Interviewer: The target is ribosomal silencing factor RsfS, a bacterial protein, and its sequence is MAGRIASIASDRKAIDLVVVDLRGMVGYTDFFVVCSGNTERQTKAIHDAVYRELKDGAALLPRRSEGLGEARWILLDYLDVVLHVFTPDAREFYRLENLWGDAPKRVVE
The binder is a 69-residue minibinder, and the starting design reads QEILASSFSSANAGQGIALLRMFKRIAEDYSPEEADRKAERIVEFLSSRNPELREALEEALRFFRELRQ

In silico complex, binder last:
Amino acid sequence: MAGRIASIASDRKAIDLVVVDLRGMVGYTDFFVVCSGNTERQTKAIHDAVYRELKDGAALLPRRSEGLGEARWILLDYLDVVLHVFTPDAREFYRLENLWGDAPKRVVE
Amino acid sequence: QEILASSFSSANAGQGIALLRMFKRIAEDYSPEEADRKAERIVEFLSSRNPELREALEEALRFFRELRQ
Repeated sequence: MAGRIASIASDRKAIDLVVVDLRGMVGYTDFFVVCSGNTERQTKAIHDAVYRELKDGAALLPRRSEGLGEARWILLDYLDVVLHVFTPDAREFYRLENLWGDAPKRVVE
Repeated sequence: QEILASSFSSANAGQGIALLRMFKRIAEDYSPEEADRKAERIVEFLSSRNPELREALEEALRFFRELRQ
């Protein structure tokens, strides 16, 4: 599932796309998918693409979707995978992925 | 919510806000008992990876427990 979300985001030109593997570490979720869109419009477009393709292609809805108003940090929660879409300045400010330090990370091109 | 963020340094204020968002998710999705266990595991893990944040993380856990209703 994390790979599918990452693939959709990549097709929509998400930048600095990383999959963080949290399995067996904290019991919060299994993966973060973290990426950036250059603008609030692009972050929203990435969100919309993932939401639509999982709904239409897998009949899968997120538990929650947050942050669409400002669109500087959008969260899509699919329970075992949480997608985070940031503008670059918000990504630097929140430093979310740095909290997990040495958790395995895969850069997605 | 802002109180927890103020326990973090200015360099880590964003991380404090991210933690609050995680706690909100846990509180919404799990029983009080499960939510407490998950919050405790998160704080322990993050404290081990970020020793400089230990006091702030423990304060966040204490605050989360005070909101247990």
The structures here are computed, and so is every verdict on binding: a model predicts them all, and nothing has been measured in a laboratory. The first substitution is G14V, in the binder's helix 2. How does it fare?

Designer: It is expected to reduce affinity, so the starting design remains the parent. G14 hardly contacts the target, while V14 packs against target residues F93 and Y94. However, the binder's I17 loses its own packing on those same two residues. The likely reading is that the new side chain displaces a contact instead of adding one.

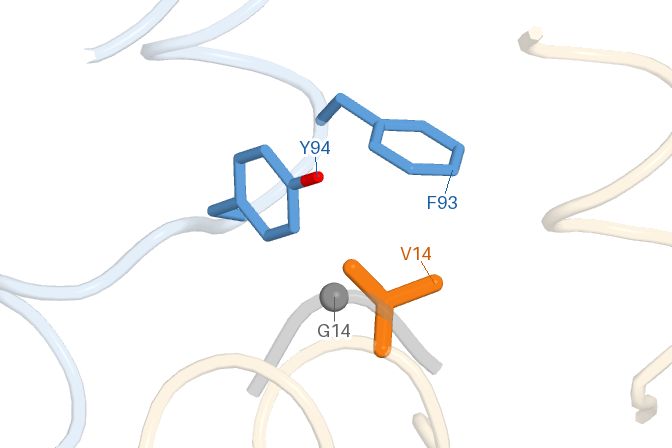
G14V, with the old side chain in gray, the new one in orange and target residues F93 and Y94 in blue. Here and below, any dashes link polar atoms that lie close in one sampled model; a bond that most other predictions lack is treated as absent in the text.

Interviewer: Next is R21F, also in helix 2. What does an aromatic ring do there?

Designer: The modelled interface deteriorates, and the parent stays. R21 forms a salt bridge with the target's E66 and packs on W73 and L75. F21 keeps the packing and touches E66 too, but it has no charge to pair with that acid. Losing the charge pair probably costs more than the ring gives back. I17 also loses its packing on F93, and A18 its packing on W73.

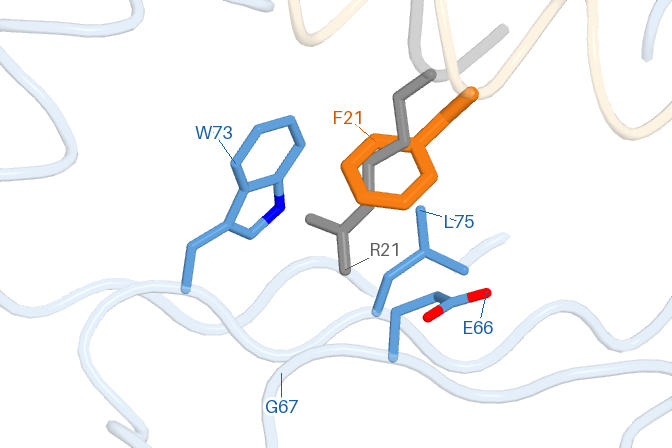
R21F beside target residues E66, G67, W73 and L75.

Interviewer: Q15L replaces a polar residue near the start of helix 2 with a greasy one. Is that a good trade?

Designer: It is disfavored by the calculation, so the parent is unchanged. Q15 has two kinds of hydrogen bond: its side chain bonds to the backbone of target R95, and its own backbone bonds to that of Y94. L15 still packs on R95 and L99, but both hydrogen bonds are gone. A leucine side chain cannot hydrogen-bond, which plausibly explains at least part of the drop.

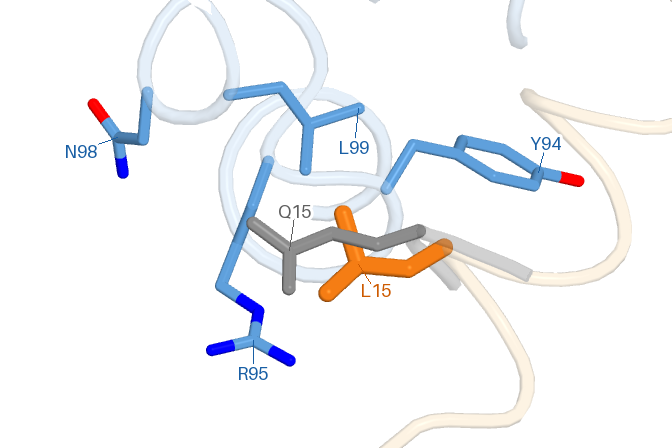
Q15L, with target residues Y94, R95, N98 and L99.

Interviewer: Back to position 21, with R21H. Histidine is smaller than arginine but still polar. Does it serve?

Designer: This mutant is inferior to the parent by the score, and the parent carries on. H21 packs on the target's W73 and nothing else; the salt bridge with E66 and the packing on L75 both disappear. Histidine is shorter and at most weakly charged at neutral pH, so it is probably a poor stand-in for arginine opposite an acid.

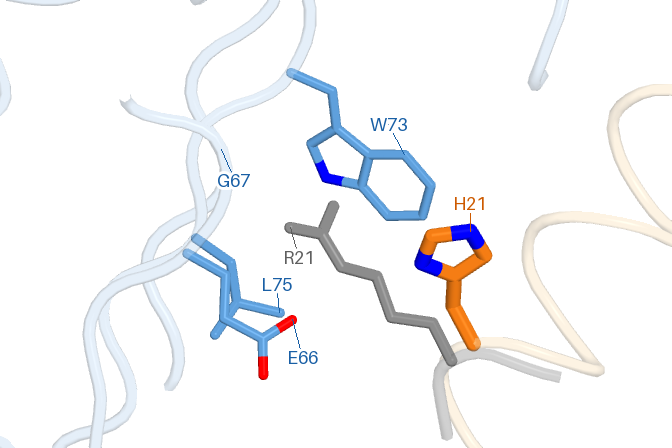
R21H near target residues E66, G67, W73 and L75.

Interviewer: And R21Y, which offers a ring plus a hydroxyl?

Designer: Affinity is expected to fall here as well, and the parent is kept. Y21 packs on E66 and L75 and gains a hydrogen bond to the target's D77, yet it gives up the salt bridge with E66 and the packing on W73. The neighboring contacts of I17 with F93 and A18 with W73 are lost too. The new hydrogen bond apparently doesn't make up for the missing positive charge.

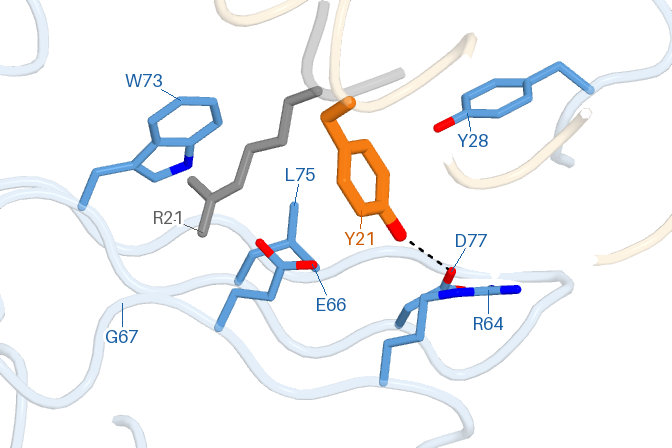
R21Y, with target residues Y28, R64, E66, G67, W73, L75 and D77.

Interviewer: N50D moves us to the loop after helix 3. The side chain hardly changes size. What happens?

Designer: The substitution is inferior by the score, so N50 stays in the parent. The N50 side chain hydrogen-bonds to the backbone of target L99; D50 has no steady contact with the target. Swapping a neutral amide for a negative charge likely removes what this spot uses. Further away, K24 loses its salt bridge with E66, and R25 loses its hydrogen bonds to the backbone of Y28 and L79.

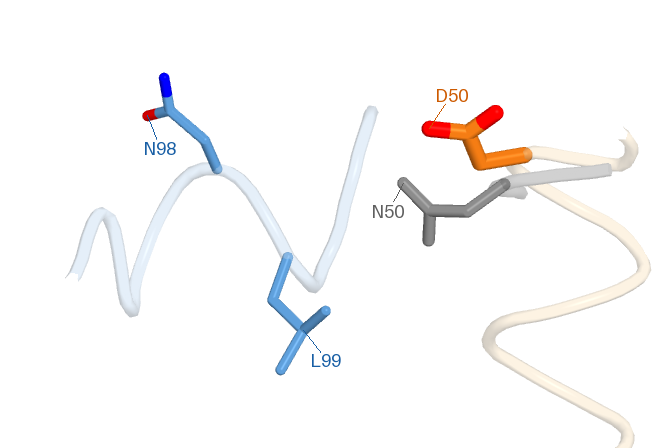
N50D beside target residues N98 and L99.

Interviewer: I17M trades one hydrophobic side chain for another in helix 2. Does the model notice?

Designer: Barely: the two designs come out about level, and the parent is retained. Both I17 and M17 pack on the target's F93 and Y94. The position seems to want a hydrophobic side chain of roughly this size, without insisting on its exact shape.

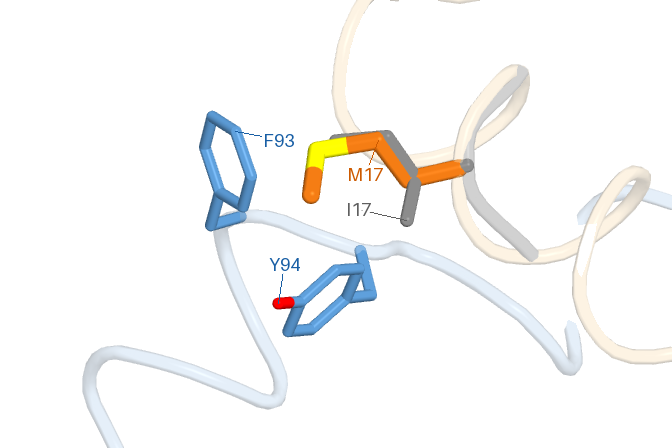
I17M against target residues F93 and Y94.

Interviewer: Position 50 again, now with N50Q, which keeps the amide and lengthens the side chain. What is the verdict?

Designer: It is favored by the calculation and becomes the new parent. N50 hydrogen-bonds to the backbone of L99 alone, whereas Q50 does so to the backbone of both N98 and L99. The extra length probably lets the same amide chemistry serve two target residues. L19 also gains packing on L99, while Q15 loses its own.

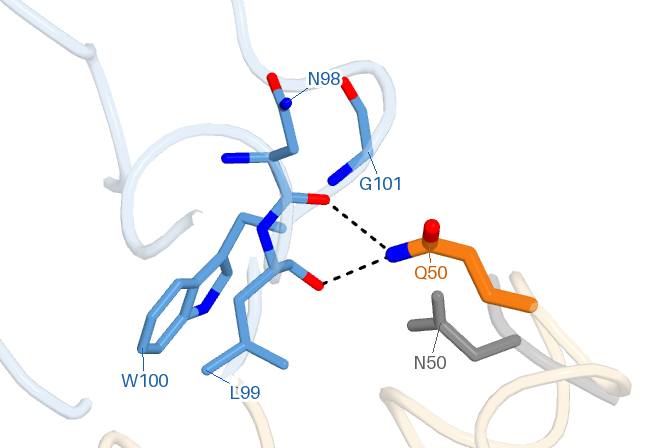
N50Q, with target residues N98, L99, W100 and G101.

Interviewer: With Q50 in place, M22L changes a hydrophobic residue in helix 2. How does the leucine compare?

Designer: The modelled interface improves, so the parent now carries both Q50 and L22. M22 packs on the target's Y28, H84 and L96. L22 keeps Y28 and L96, drops H84, and picks up F32 and W100. That is a more thoroughly hydrophobic set of neighbors, which plausibly suits leucine. The hydrogen bond from the backbone of residue 22 to Y28 is present either way.

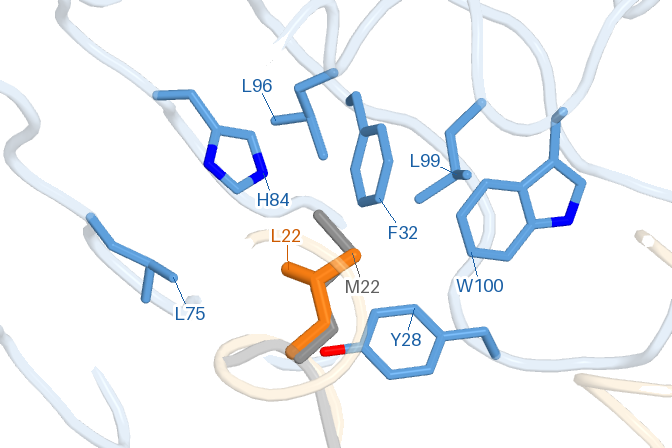
M22L among target residues Y28, F32, L75, H84, L96, L99 and W100.

Interviewer: A18Y puts a large aromatic residue where helix 2 has a small one. Is there room?

Designer: Apparently not: affinity is expected to drop sharply, and the parent stands. A18 packs on the target's W73 and Y94, while Y18 reaches W73, L96, L99 and W100. Those new contacts come with losses nearby. L22 gives up its backbone hydrogen bond to Y28 and its packing on F32, and R21 its hydrogen bond to the backbone of W73. The likely problem is bulk that shifts the helix's other contacts.

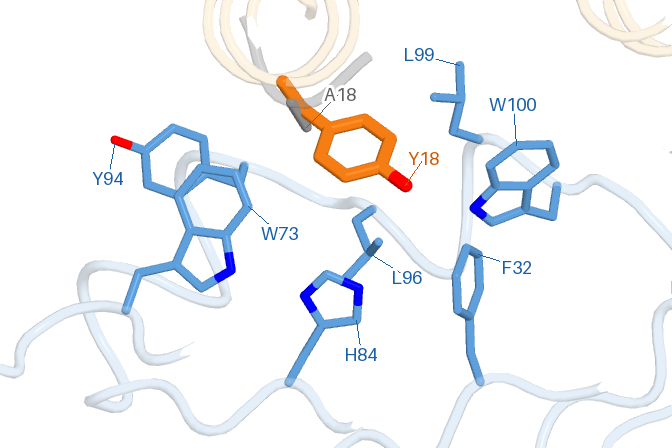
A18Y, with target residues F32, W73, H84, Y94, L96, L99 and W100.

Interviewer: L46I, in helix 3, keeps the same atoms in a different arrangement. Does that matter?

Designer: By the score it is far inferior, and L46 remains in the parent. Oddly, both side chains pack on the target's L99 and W100, so the direct contacts don't account for the result. The visible damage is at L22, which loses its backbone hydrogen bond to Y28 and its packing on Y28 and L96. Perhaps the branched shape of isoleucine fits less well, but that is only a guess.

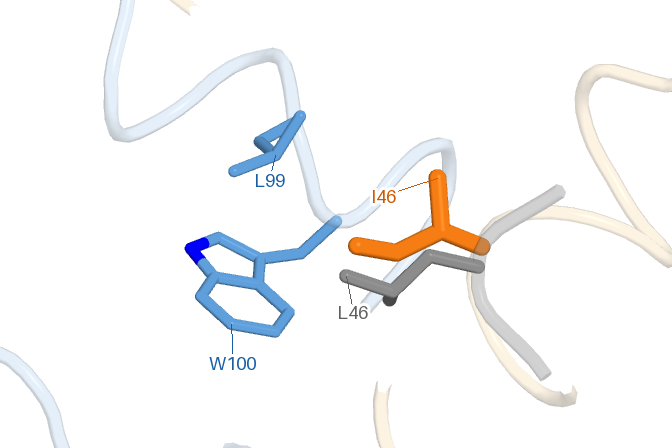
L46I beside target residues L99 and W100.

Interviewer: R49K, near the end of helix 3, preserves the positive charge. Does the model care which residue carries it?

Designer: It sees almost no difference, and the parent keeps R49. Either residue forms a salt bridge with the target's D102. Positive charge appears to be what counts here, more than the particular side chain.

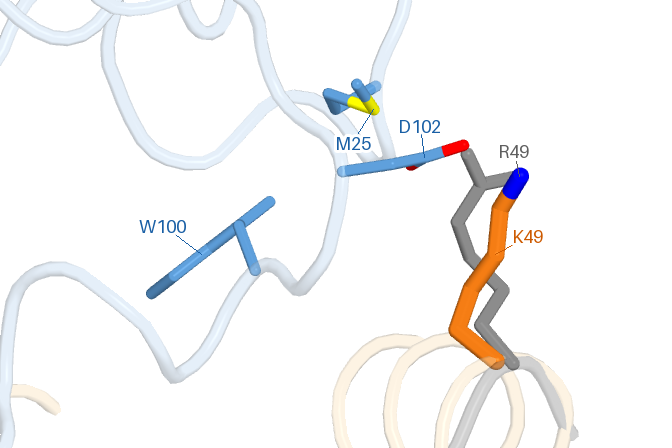
R49K, with target residues M25, W100 and D102.

Interviewer: F45N, also in helix 3, replaces an aromatic ring with a small polar group. What follows?

Designer: The modelled interface deteriorates badly, and F45 stays. F45 packs on the target's M25 and V26; N45 has only a marginal contact with M25. A small polar side chain is probably a poor match for those hydrophobic neighbors. L22 loses its contacts with Y28 as well.

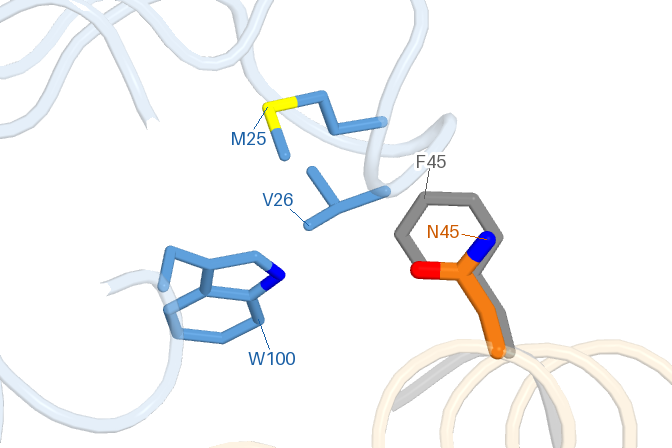
F45N near target residues M25, V26 and W100.

Interviewer: E66L is in the binder's helix 4, so this is the binder's own E66, not the target's. Does a residue there have any influence?

Designer: The calculation strongly disfavors it, and the parent is unchanged. Neither E66 nor L66 of the binder has a steady contact with the target, so no direct contact explains the result. Elsewhere, L22 loses its backbone hydrogen bond to Y28 and its packing on L96, and Q15 regains its backbone hydrogen bond with Y94. Why a distant substitution goes with these changes remains unclear.

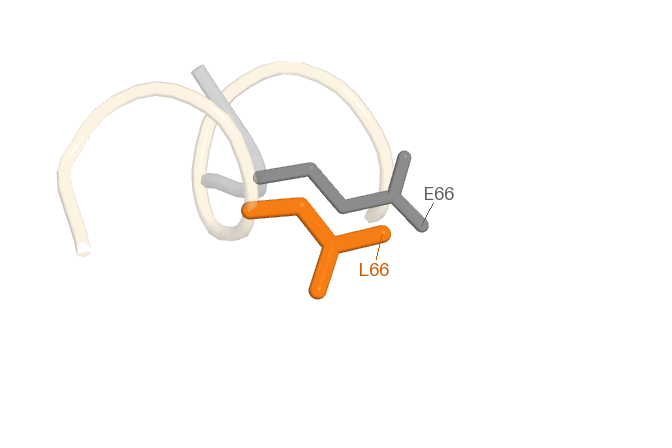
E66L in the binder, with the old binder laid onto the new pose and no target residue close enough to be drawn.

Interviewer: R21L revisits position 21 in the newer parent. Does a plain hydrophobic residue work?

Designer: No, a large loss of affinity is expected, and R21 is kept. In this parent R21 has its salt bridge with the target's E66, a hydrogen bond to the backbone of W73, and packing on W73. L21 keeps only the packing. The lost charge and hydrogen bond are the likely cause, even though R25 forms a salt bridge with E66 in this mutant.

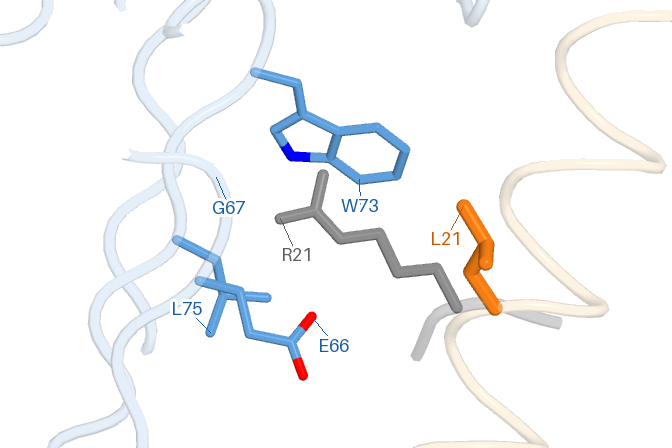
R21L, with target residues E66, G67, W73 and L75.

Interviewer: A11Y sits in the loop before helix 2, where the alanine has no steady contact. Can a tyrosine add something?

Designer: It adds contacts, yet the mutant is far inferior by the score, and A11 stays. Y11 hydrogen-bonds to the target's R95 and packs on it. Nothing in the contacts explains the penalty, a reminder that more contacts needn't mean a better predicted binder.

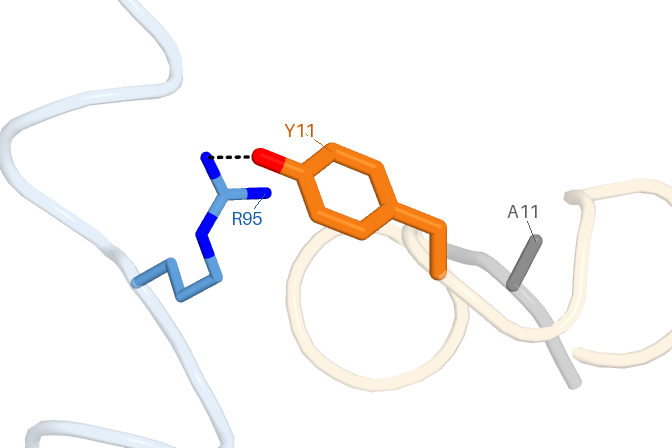
A11Y beside target residue R95.

Interviewer: K24Q removes a positive charge from helix 2. What does that do?

Designer: It is expected to reduce affinity greatly, so K24 remains. K24 packs on the target's E66 and forms a salt bridge with it; Q24 has no steady contact. Glutamine is polar but neutral, so it can't replace the charge pair. L22 also loses its backbone hydrogen bond to Y28 and its packing on F32 and L96.

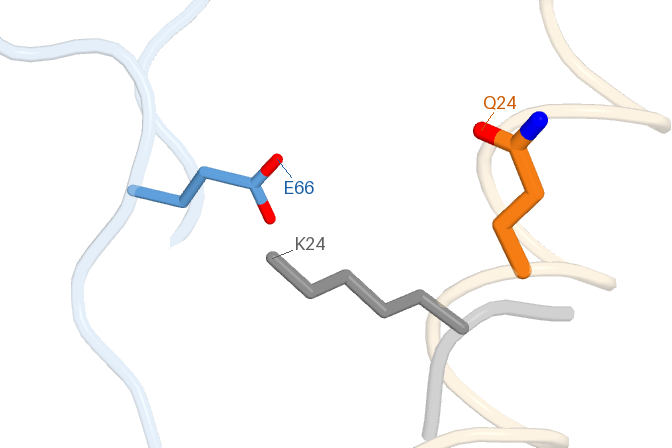
K24Q, with target residue E66.

Interviewer: Which design stands as the overall best?

Designer: The parent carrying N50Q and M22L, which is superior to the starting design by a wide margin in the predictions. Its sequence is QEILASSFSSANAGQGIALLRLFKRIAEDYSPEEADRKAERIVEFLSSRQPELREALEEALRFFRELRQ

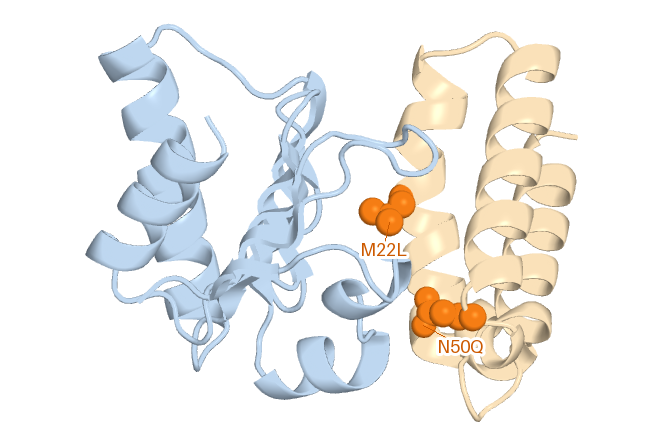
The whole final complex, with the target in pale blue, the binder in pale orange and the side chains that differ from the start as orange spheres.

Interviewer: So what does this target want from a binder?

Designer: The predictions favor positive charge facing the target's E66. R21 outranks phenylalanine, histidine, tyrosine and leucine, and K24 outranks glutamine. At position 49, arginine and lysine serve equally well opposite D102.

Between these charges, the target wants hydrophobic side chains of the right size. Leucine is preferred to methionine at 22, near Y28, F32, L96 and W100. Position 17 accepts isoleucine or methionine against F93 and Y94, F45 suits M25 and V26, and L46 is preferred to isoleucine. A18 is best left small, if tyrosine is any guide.

Polar side chains matter where the target's backbone is exposed. Glutamine is favored at 15, by R95, and at 50, by N98 and L99, where asparagine is second best and aspartate is worse.

What to avoid is trading a charge pair for grease, or adding bulk just to gain contacts: G14V, A18Y and A11Y all gain some and still fall behind. The binder's own E66 is also best kept, though the contacts don't say why. R25, E28 and D29 form salt bridges with the target too, but no substitution tests them here, so their importance is only suggested.